# Design review: a minibinder against bacterial dihydrofolate reductase

Target, dihydrofolate reductase: MPEVVIIAAVAKNRVIGKDNQLIWNIPEDMAHFKALTAGHTVIMGRKTWESLPPRFRPLPGRRNIVISRQAEYPVPGAELADSLDHALTLAASTATVFIIGGEQIYRQAMPLADRLEITEVDLEPEGDAWFPEIHAIDWQIAQKNTPSSQSGTGFSFLSYRRQR

Starting binder: MSLTRDEFDDLYVAFHKMLRRAKASKARFKKMDEVYDSGDAEALIDLFEEENKEEKKKHPGDLAYDSYENYVKYYRNKLEERKRKAQ

Predicted structure:
Amino acid sequence: MPEVVIIAAVAKNRVIGKDNQLIWNIPEDMAHFKALTAGHTVIMGRKTWESLPPRFRPLPGRRNIVISRQAEYPVPGAELADSLDHALTLAASTATVFIIGGEQIYRQAMPLADRLEITEVDLEPEGDAWFPEIHAIDWQIAQKNTPSSQSGTGFSFLSYRRQR
Amino acid sequence: MSLTRDEFDDLYVAFHKMLRRAKASKARFKKMDEVYDSGDAEALIDLFEEENKEEKKKHPGDLAYDSYENYVKYYRNKLEERKRKAQ
Repeated sequence: MPEVVIIAAVAKNRVIGKDNQLIWNIPEDMAHFKALTAGHTVIMGRKTWESLPPRFRPLPGRRNIVISRQAEYPVPGAELADSLDHALTLAASTATVFIIGGEQIYRQAMPLADRLEITEVDLEPEGDAWFPEIHAIDWQIAQKNTPSSQSGTGFSFLSYRRQR
Repeated sequence: MSLTRDEFDDLYVAFHKMLRRAKASKARFKKMDEVYDSGDAEALIDLFEEENKEEKKKHPGDLAYDSYENYVKYYRNKLEERKRKAQ
């Protein structure tokens, strides 16, 4: 079975978006995301797939798996799965998979995840999509990095490992 | 020196997100694509800044356009820093 990693940018109040869009733009986080996911399999919901610009859909240099209940939903250059379990079966021979959103996919993946790679964003914006609560009983912070923000929005990179 | 390919692509992705949030016309997306295809980083930064400035006027309470403004400043500073080092 692959190692399941959730990667997400999450505000202090757990908001991850509004109207199917990110509320912040952090260049350092974009670079971080690309560095961690490059060469790996990424699993996403249909709405996250649709949020990608057409010229960068699928995400370059990564195996893209898109979850949709629509049996013939077109995903040119990617693979379609009808569930998270189906997506993980498609990726069974892969060492590591990254769950990249959205809200419903994060919620479904949380019980299955081995690691969390969280960018904690120093904002408390209004939103309509939330990341699941990270319970300290279940999750241990293995690493925390707080780079200087050059874009004006503060953030930290937090790596979590599942408590055993 | 210009932006790297990765930085140029990241700039495009952010610009695309802004236009999507703005529910921009197909013509505005086409203009962005034309400038991106030219490979001119300064031109893409300039267009992004111009487009975001107009959307910010239309949406004074929407902090996302402040975030895009900061994103534009970030890449303009990188470009200017690299120009100085190449001089």

Every structure and binding effect described here is predicted by computation, not measured.

## The target's Lys34, Arg55 and Asn25

The first trial applies Asp10Asn/Arg21Leu/Ser67Val to the starting binder, which serves as the template. Asp10 forms a salt bridge with target Lys34, Arg21 rests on target Gln21, and Ser67 hydrogen-bonds to target Asn25. The model expects binding to fall sharply. Asn10 keeps only a contact with target Met30, while Leu21 and Val67 meet target Asn20 and Trp24. Losing both the salt bridge and serine's hydrogen bonds is a plausible cause.

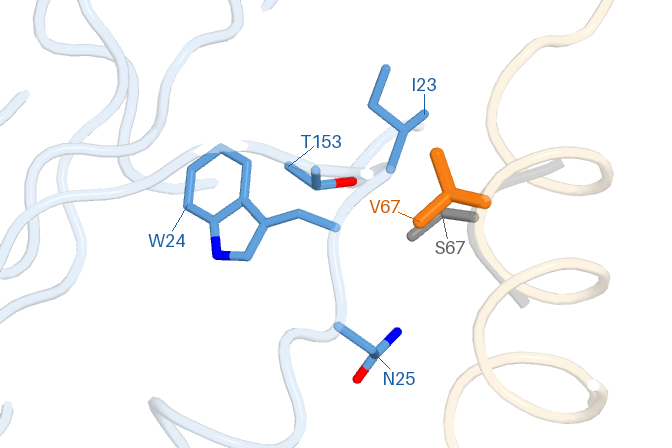
Ser67Val near target Trp24 and Asn25, with the old side chain gray, the new one orange and target residues blue. Throughout, dashed lines are the polar contacts of just the one model drawn; a bond that most other predictions lack is treated as absent in the text.

Asp9Met/Asp37Leu/Tyr68Leu replaces residues that touch target Phe56, Arg55 and Asn25, respectively. In comparison to the template, this binder shows a large predicted loss of affinity. Met9 and Leu68 keep their partners, but uncharged Leu37 cannot retain the salt bridge to Arg55. Binder Asp6 also loses its bridge to target Lys34, so weaker charge pairing may be responsible.

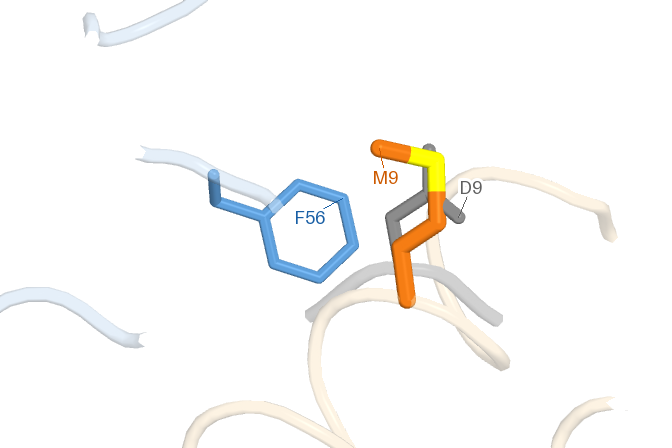
Asp9Met beside target Phe56.

Tyr12Arg/Tyr68Phe/Tyr71Lys alters three binder tyrosines. Tyr12 lies against target Pro53, Arg55 and Phe56 and hydrogen-bonds to Arg55; Tyr68 and Tyr71 cover target Asn25, with Tyr71 also reaching Pro27. Next to the template, the variant is predicted to bind far worse. It cannot be placed reliably on the target. Two packing rings give way to positive charges, one potentially repelled by Arg55, but that explanation remains conjecture.

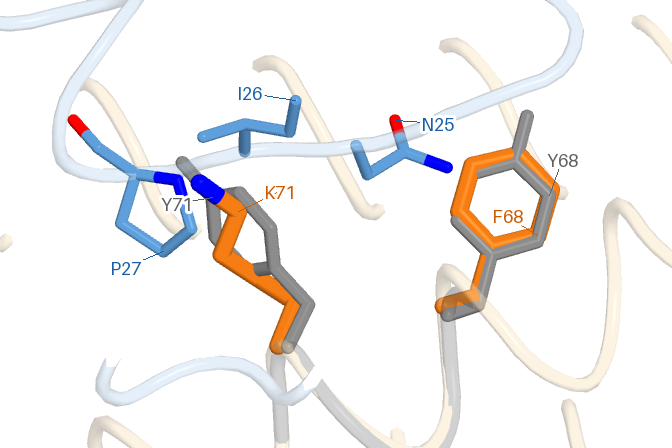
Tyr71Lys and Tyr68Phe, overlaid on the template's pose, near target Asn25, Ile26 and Pro27.

## Binder helix 1 and the target's loops

In Val13Tyr/Arg20His/Ser67Gln, the original valine touches target Pro53 and Phe56, the arginine hydrogen-bonds to the backbone of target Asn20, and the serine bonds to target Asn25. Modelling suggests the combination makes a looser binder. Tyr13 extends to target Met30 and Leu52, His20 rests on target Gln21, and Gln67 bonds to target Thr153. The lost bonds to Asn20 and Asn25 may outweigh the added packing.

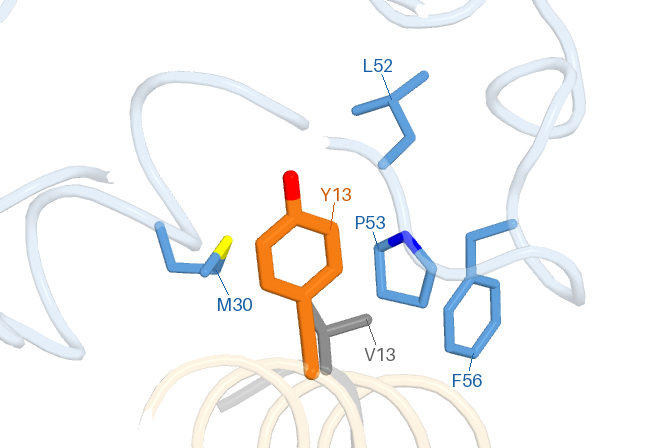
Val13Tyr among target Met30, Leu52, Pro53 and Phe56.

The next trial isolates Arg21Leu, where the arginine leans on target Gln21. With it in place, predicted binding stays about level, and the template is unchanged. Leu21 only grazes target Lys18, Asp19 and Gln21. The arginine appears dispensable, which points to the other two replacements in the first trial.

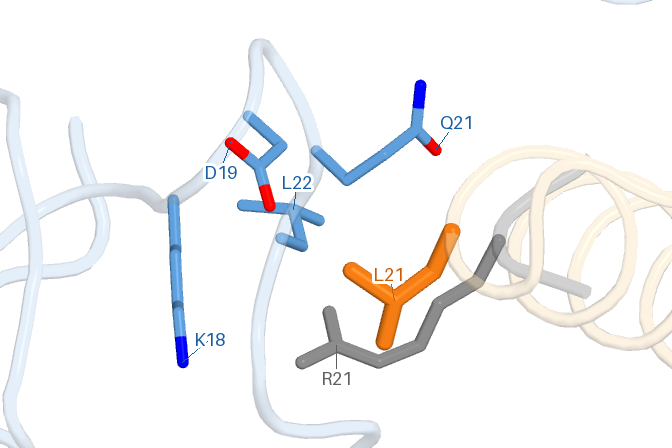
Arg21Leu near target Lys18, Asp19, Gln21 and Leu22.

Ala14Gly removes a methyl group from helix 1 that has no consistent contact with the target. The computed consequence is strengthened binding, and this variant becomes the template. Gly14 makes no steady contact either, though neighboring Val13 now reaches target Met30. Glycine usually destabilizes helices; a small shift in seating might compensate, but the contacts do not establish why it helps.

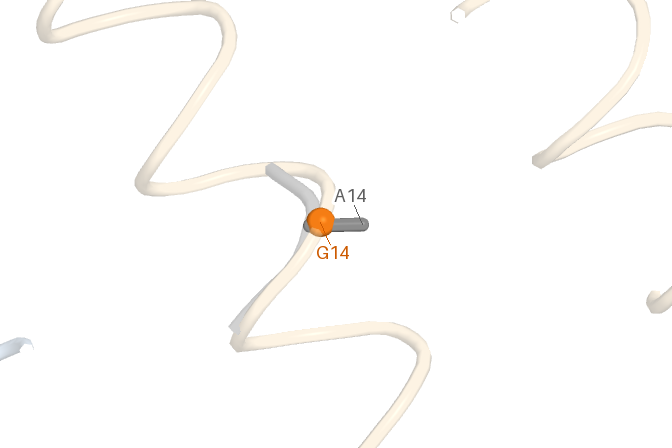
Ala14Gly, with no target residue close enough to draw.

Asp9Ser shortens and neutralizes a side chain resting on target Phe56. The model expects binding roughly to hold, and the replacement is not kept. Ser9 retains that contact and hydrogen-bonds to target Lys34, suggesting that this position needs no negative charge.

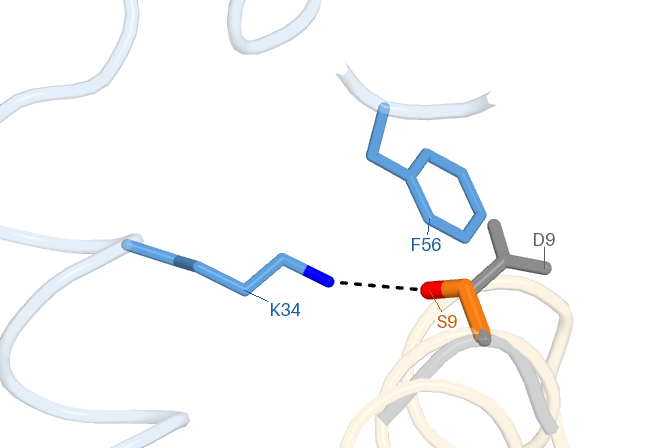
Asp9Ser with target Lys34 and Phe56.

## Contacts around the target's Arg55, Pro27 and Asn20

Tyr12Asn/Tyr36Phe/Tyr74Phe changes Tyr12 on the target's Pro53–Phe56 stretch, Tyr36 against target Arg55, and Tyr74 against target Pro27 and Gln150. Compared with the template, the binder shows a steep drop in computed affinity. No trustworthy bound arrangement emerges. Both phenylalanines preserve a ring, so Asn12 is the leading suspect, although the missing hydroxyls could also matter.

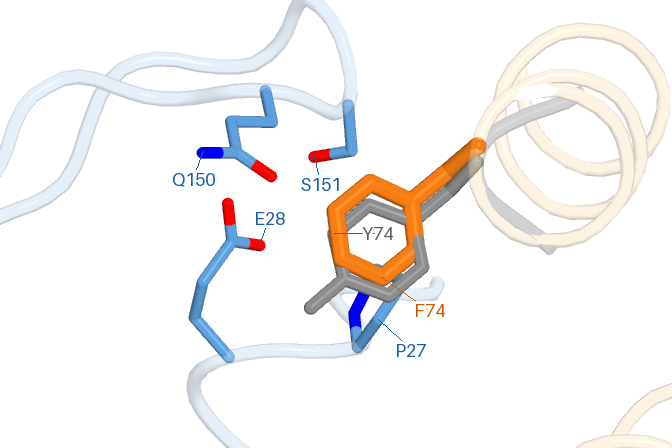
Tyr74Phe, overlaid on the template's pose, near target Pro27, Glu28, Gln150 and Ser151.

Asp6Met/Ser67Gln/Tyr74His involves Asp6's salt bridge to target Lys34, Ser67's bond to the target's Asn25 backbone, and Tyr74's packing on target Pro27 and Gln150. This variant is predicted to bind much worse than the template. Met6 and Gln67 merely rest against target Lys34 and Trp24. His74 keeps its packing and adds a hydrogen bond to Gln150, apparently too little to offset the polar contacts lost.

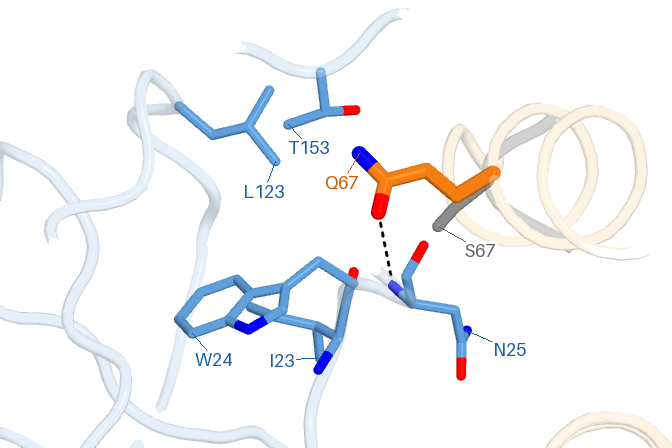
Ser67Gln near target Ile23, Trp24 and Asn25.

Asp9Gly/Arg20Ile/Tyr75Ile replaces residues contacting target Phe56, Asn20 with Ser51, and Pro27, respectively. By prediction, it makes a far looser binder. Gly9 hardly reaches Phe56, Ile20 trades the backbone hydrogen bond for packing on target Gln21, and Ile75 loses steady contact. Binder Val13 and His16 also shed contacts, suggesting that helix 1 sits less snugly.

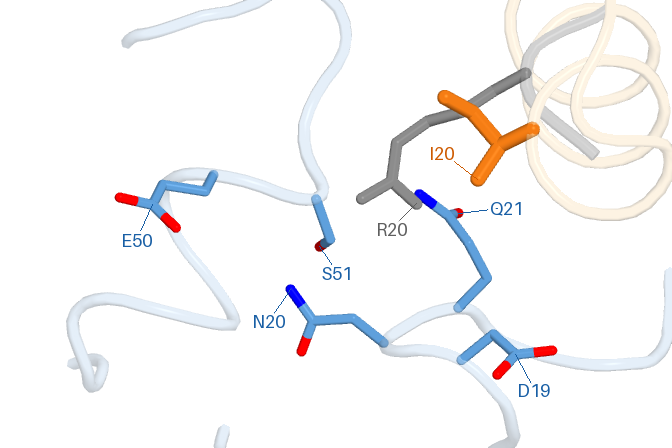
Arg20Ile near target Asn20, Gln21 and Ser51.

## The surface around the target's Met30 and Phe56

The next trial is Val13Phe/Lys17Asn/Arg21Leu/Tyr65Phe. Val13 touches target Met30, Pro53 and Phe56, Lys17 brushes target Asn25 and nearby residues, Arg21 meets target Gln21, and Tyr65 has no stable partner. With these replacements, predicted binding rises, and all four enter the template. Phe13 additionally reaches target Leu52 and Leu59, Asn17 hydrogen-bonds to Asn25, and Leu21 adds target Ile23; Phe65 stays out of contact. Fuller hydrophobic packing and the new bond plausibly contribute, though neither is tested alone. Tyr13 packed similarly earlier, but carried a hydroxyl and came with other replacements.

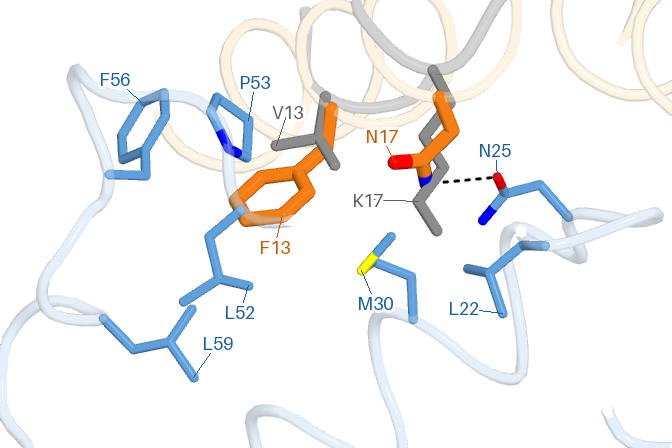
Val13Phe and Lys17Asn with target Asn25, Met30, Leu52, Pro53, Phe56 and Leu59.

Asp9Val/Asp10Arg/Tyr12Val revisits Asp9 on target Phe56, Asp10 paired with target Lys34, and Tyr12 across target Pro53, Arg55 and Phe56. The modelled consequence is weakened binding. Val9 and Val12 touch only Phe56, while Arg10 lies on target Met30 and Ala31. Charge reversal removes the salt bridge and valine cannot span the tyrosine's site, either of which could explain the decline.

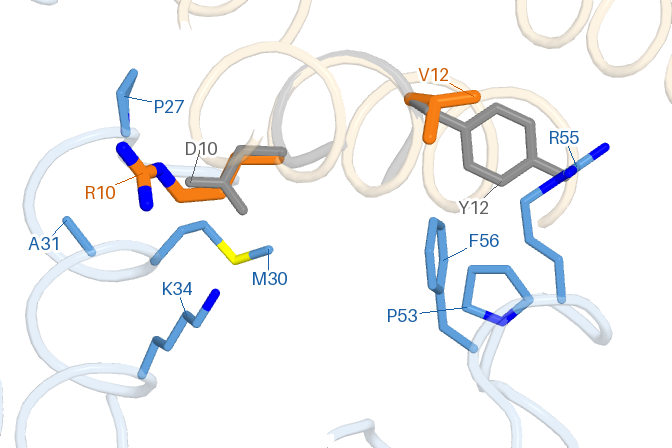
Asp10Arg and Tyr12Val near target Met30, Lys34, Arg55 and Phe56.

## The target's Leu22–Pro27 and Pro53–Phe56 stretches

Tyr68Phe deletes the hydroxyl from a residue that now bonds to the backbone of target Leu22 and rests on target Asn25. The model expects binding to change little, so Tyr68 stays. Phe68 only skims both residues, implying that these contacts add little.

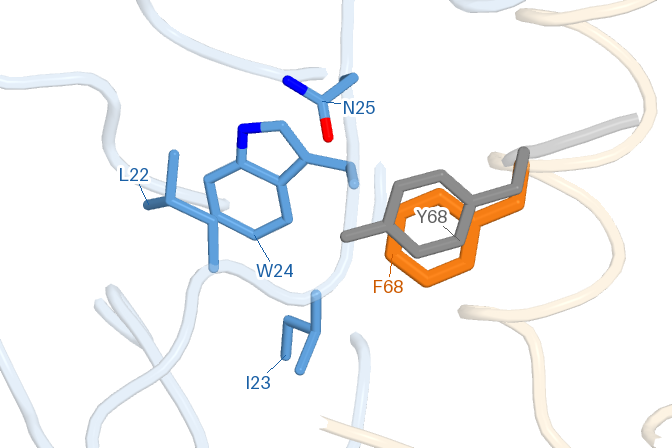
Tyr68Phe beside target Leu22, Ile23, Trp24 and Asn25.

In Ser2Tyr/Ser67Asn/Tyr71Phe, Ser2 has no lasting target contact, Ser67 touches target Trp24 and bonds to the Asn25 backbone, and Tyr71 covers target Asn25, Ile26 and Pro27. Against the template, this binder shows a predicted gain in affinity, and all three replacements are carried forward. Asn67 bonds to the backbone of target Ile23, Phe71 trades Ile26 for target Met30, and Tyr2 remains unengaged. Unlike valine or glutamine at 67, asparagine preserves a bond to this loop, and phenylalanine should suit the nonpolar methionine. Their separate contributions are unknown.

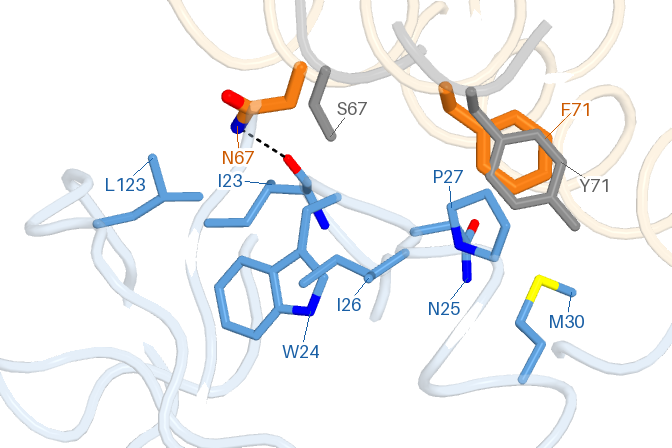
Tyr71Phe and Ser67Asn along target Ile23, Trp24, Asn25, Pro27 and Met30.

Tyr12Trp enlarges the ring that packs on target Pro53, Arg55 and Phe56 and hydrogen-bonds to Arg55. Next to the template, the variant is predicted to bind worse. Trp12 keeps the packing but loses the bond. Binder Phe13 also leaves target Leu59, and binder Arg20 loses its bonds to target Asn20 and Gln21. Despite new contacts elsewhere, tyrosine's size and hydroxyl seem the better fit.

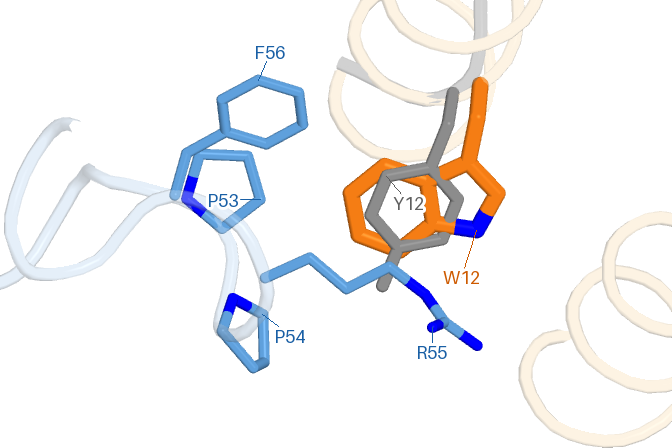
Tyr12Trp against target Pro53, Pro54, Arg55 and Phe56.

## What the target wants

The best design carries Ser2Tyr/Val13Phe/Ala14Gly/Lys17Asn/Arg21Leu/Tyr65Phe/Ser67Asn/Tyr71Phe and is predicted to bind far better than the start, with a confidently modelled interface.

Its sequence: MYLTRDEFDDLYFGFHNMLRLAKASKARFKKMDEVYDSGDAEALIDLFEEENKEEKKKHPGDLAFDNYENFVKYYRNKLEERKRKAQ

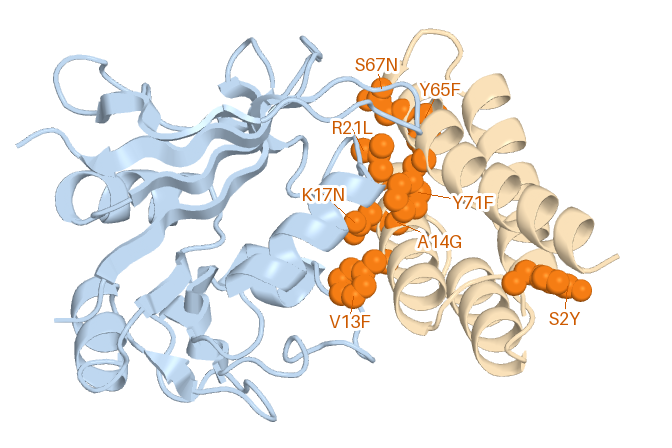
The final complex, with the target pale blue, the binder pale orange and side chains differing from the start as orange spheres.

On binder helix 1, the predictions favor Tyr12 against target Arg55, Phe13 in the hydrophobic patch around target Met30 and Phe56, and glycine at 14. They also favor polar partners: Asp10 for target Lys34, Asn17 for target Asn25, and Arg20 for the target's Asn20 backbone. On helix 2, Asp33 and Asp37 pair with target Arg55. On helix 4, the favored design has a short hydrogen-bonding residue at 67 and aromatic rings at 71, 74 and 75 around target Pro27.

Binder positions 9, 21 and 68 each tolerate a replacement tested alone. The predictions argue against replacing Tyr12, removing the acids that pair with target Lys34 and Arg55, or giving up backbone hydrogen bonds at 20 and 67. Of these warnings, only the one for Tyr12 has support from a single replacement; the rest are inferred from combinations.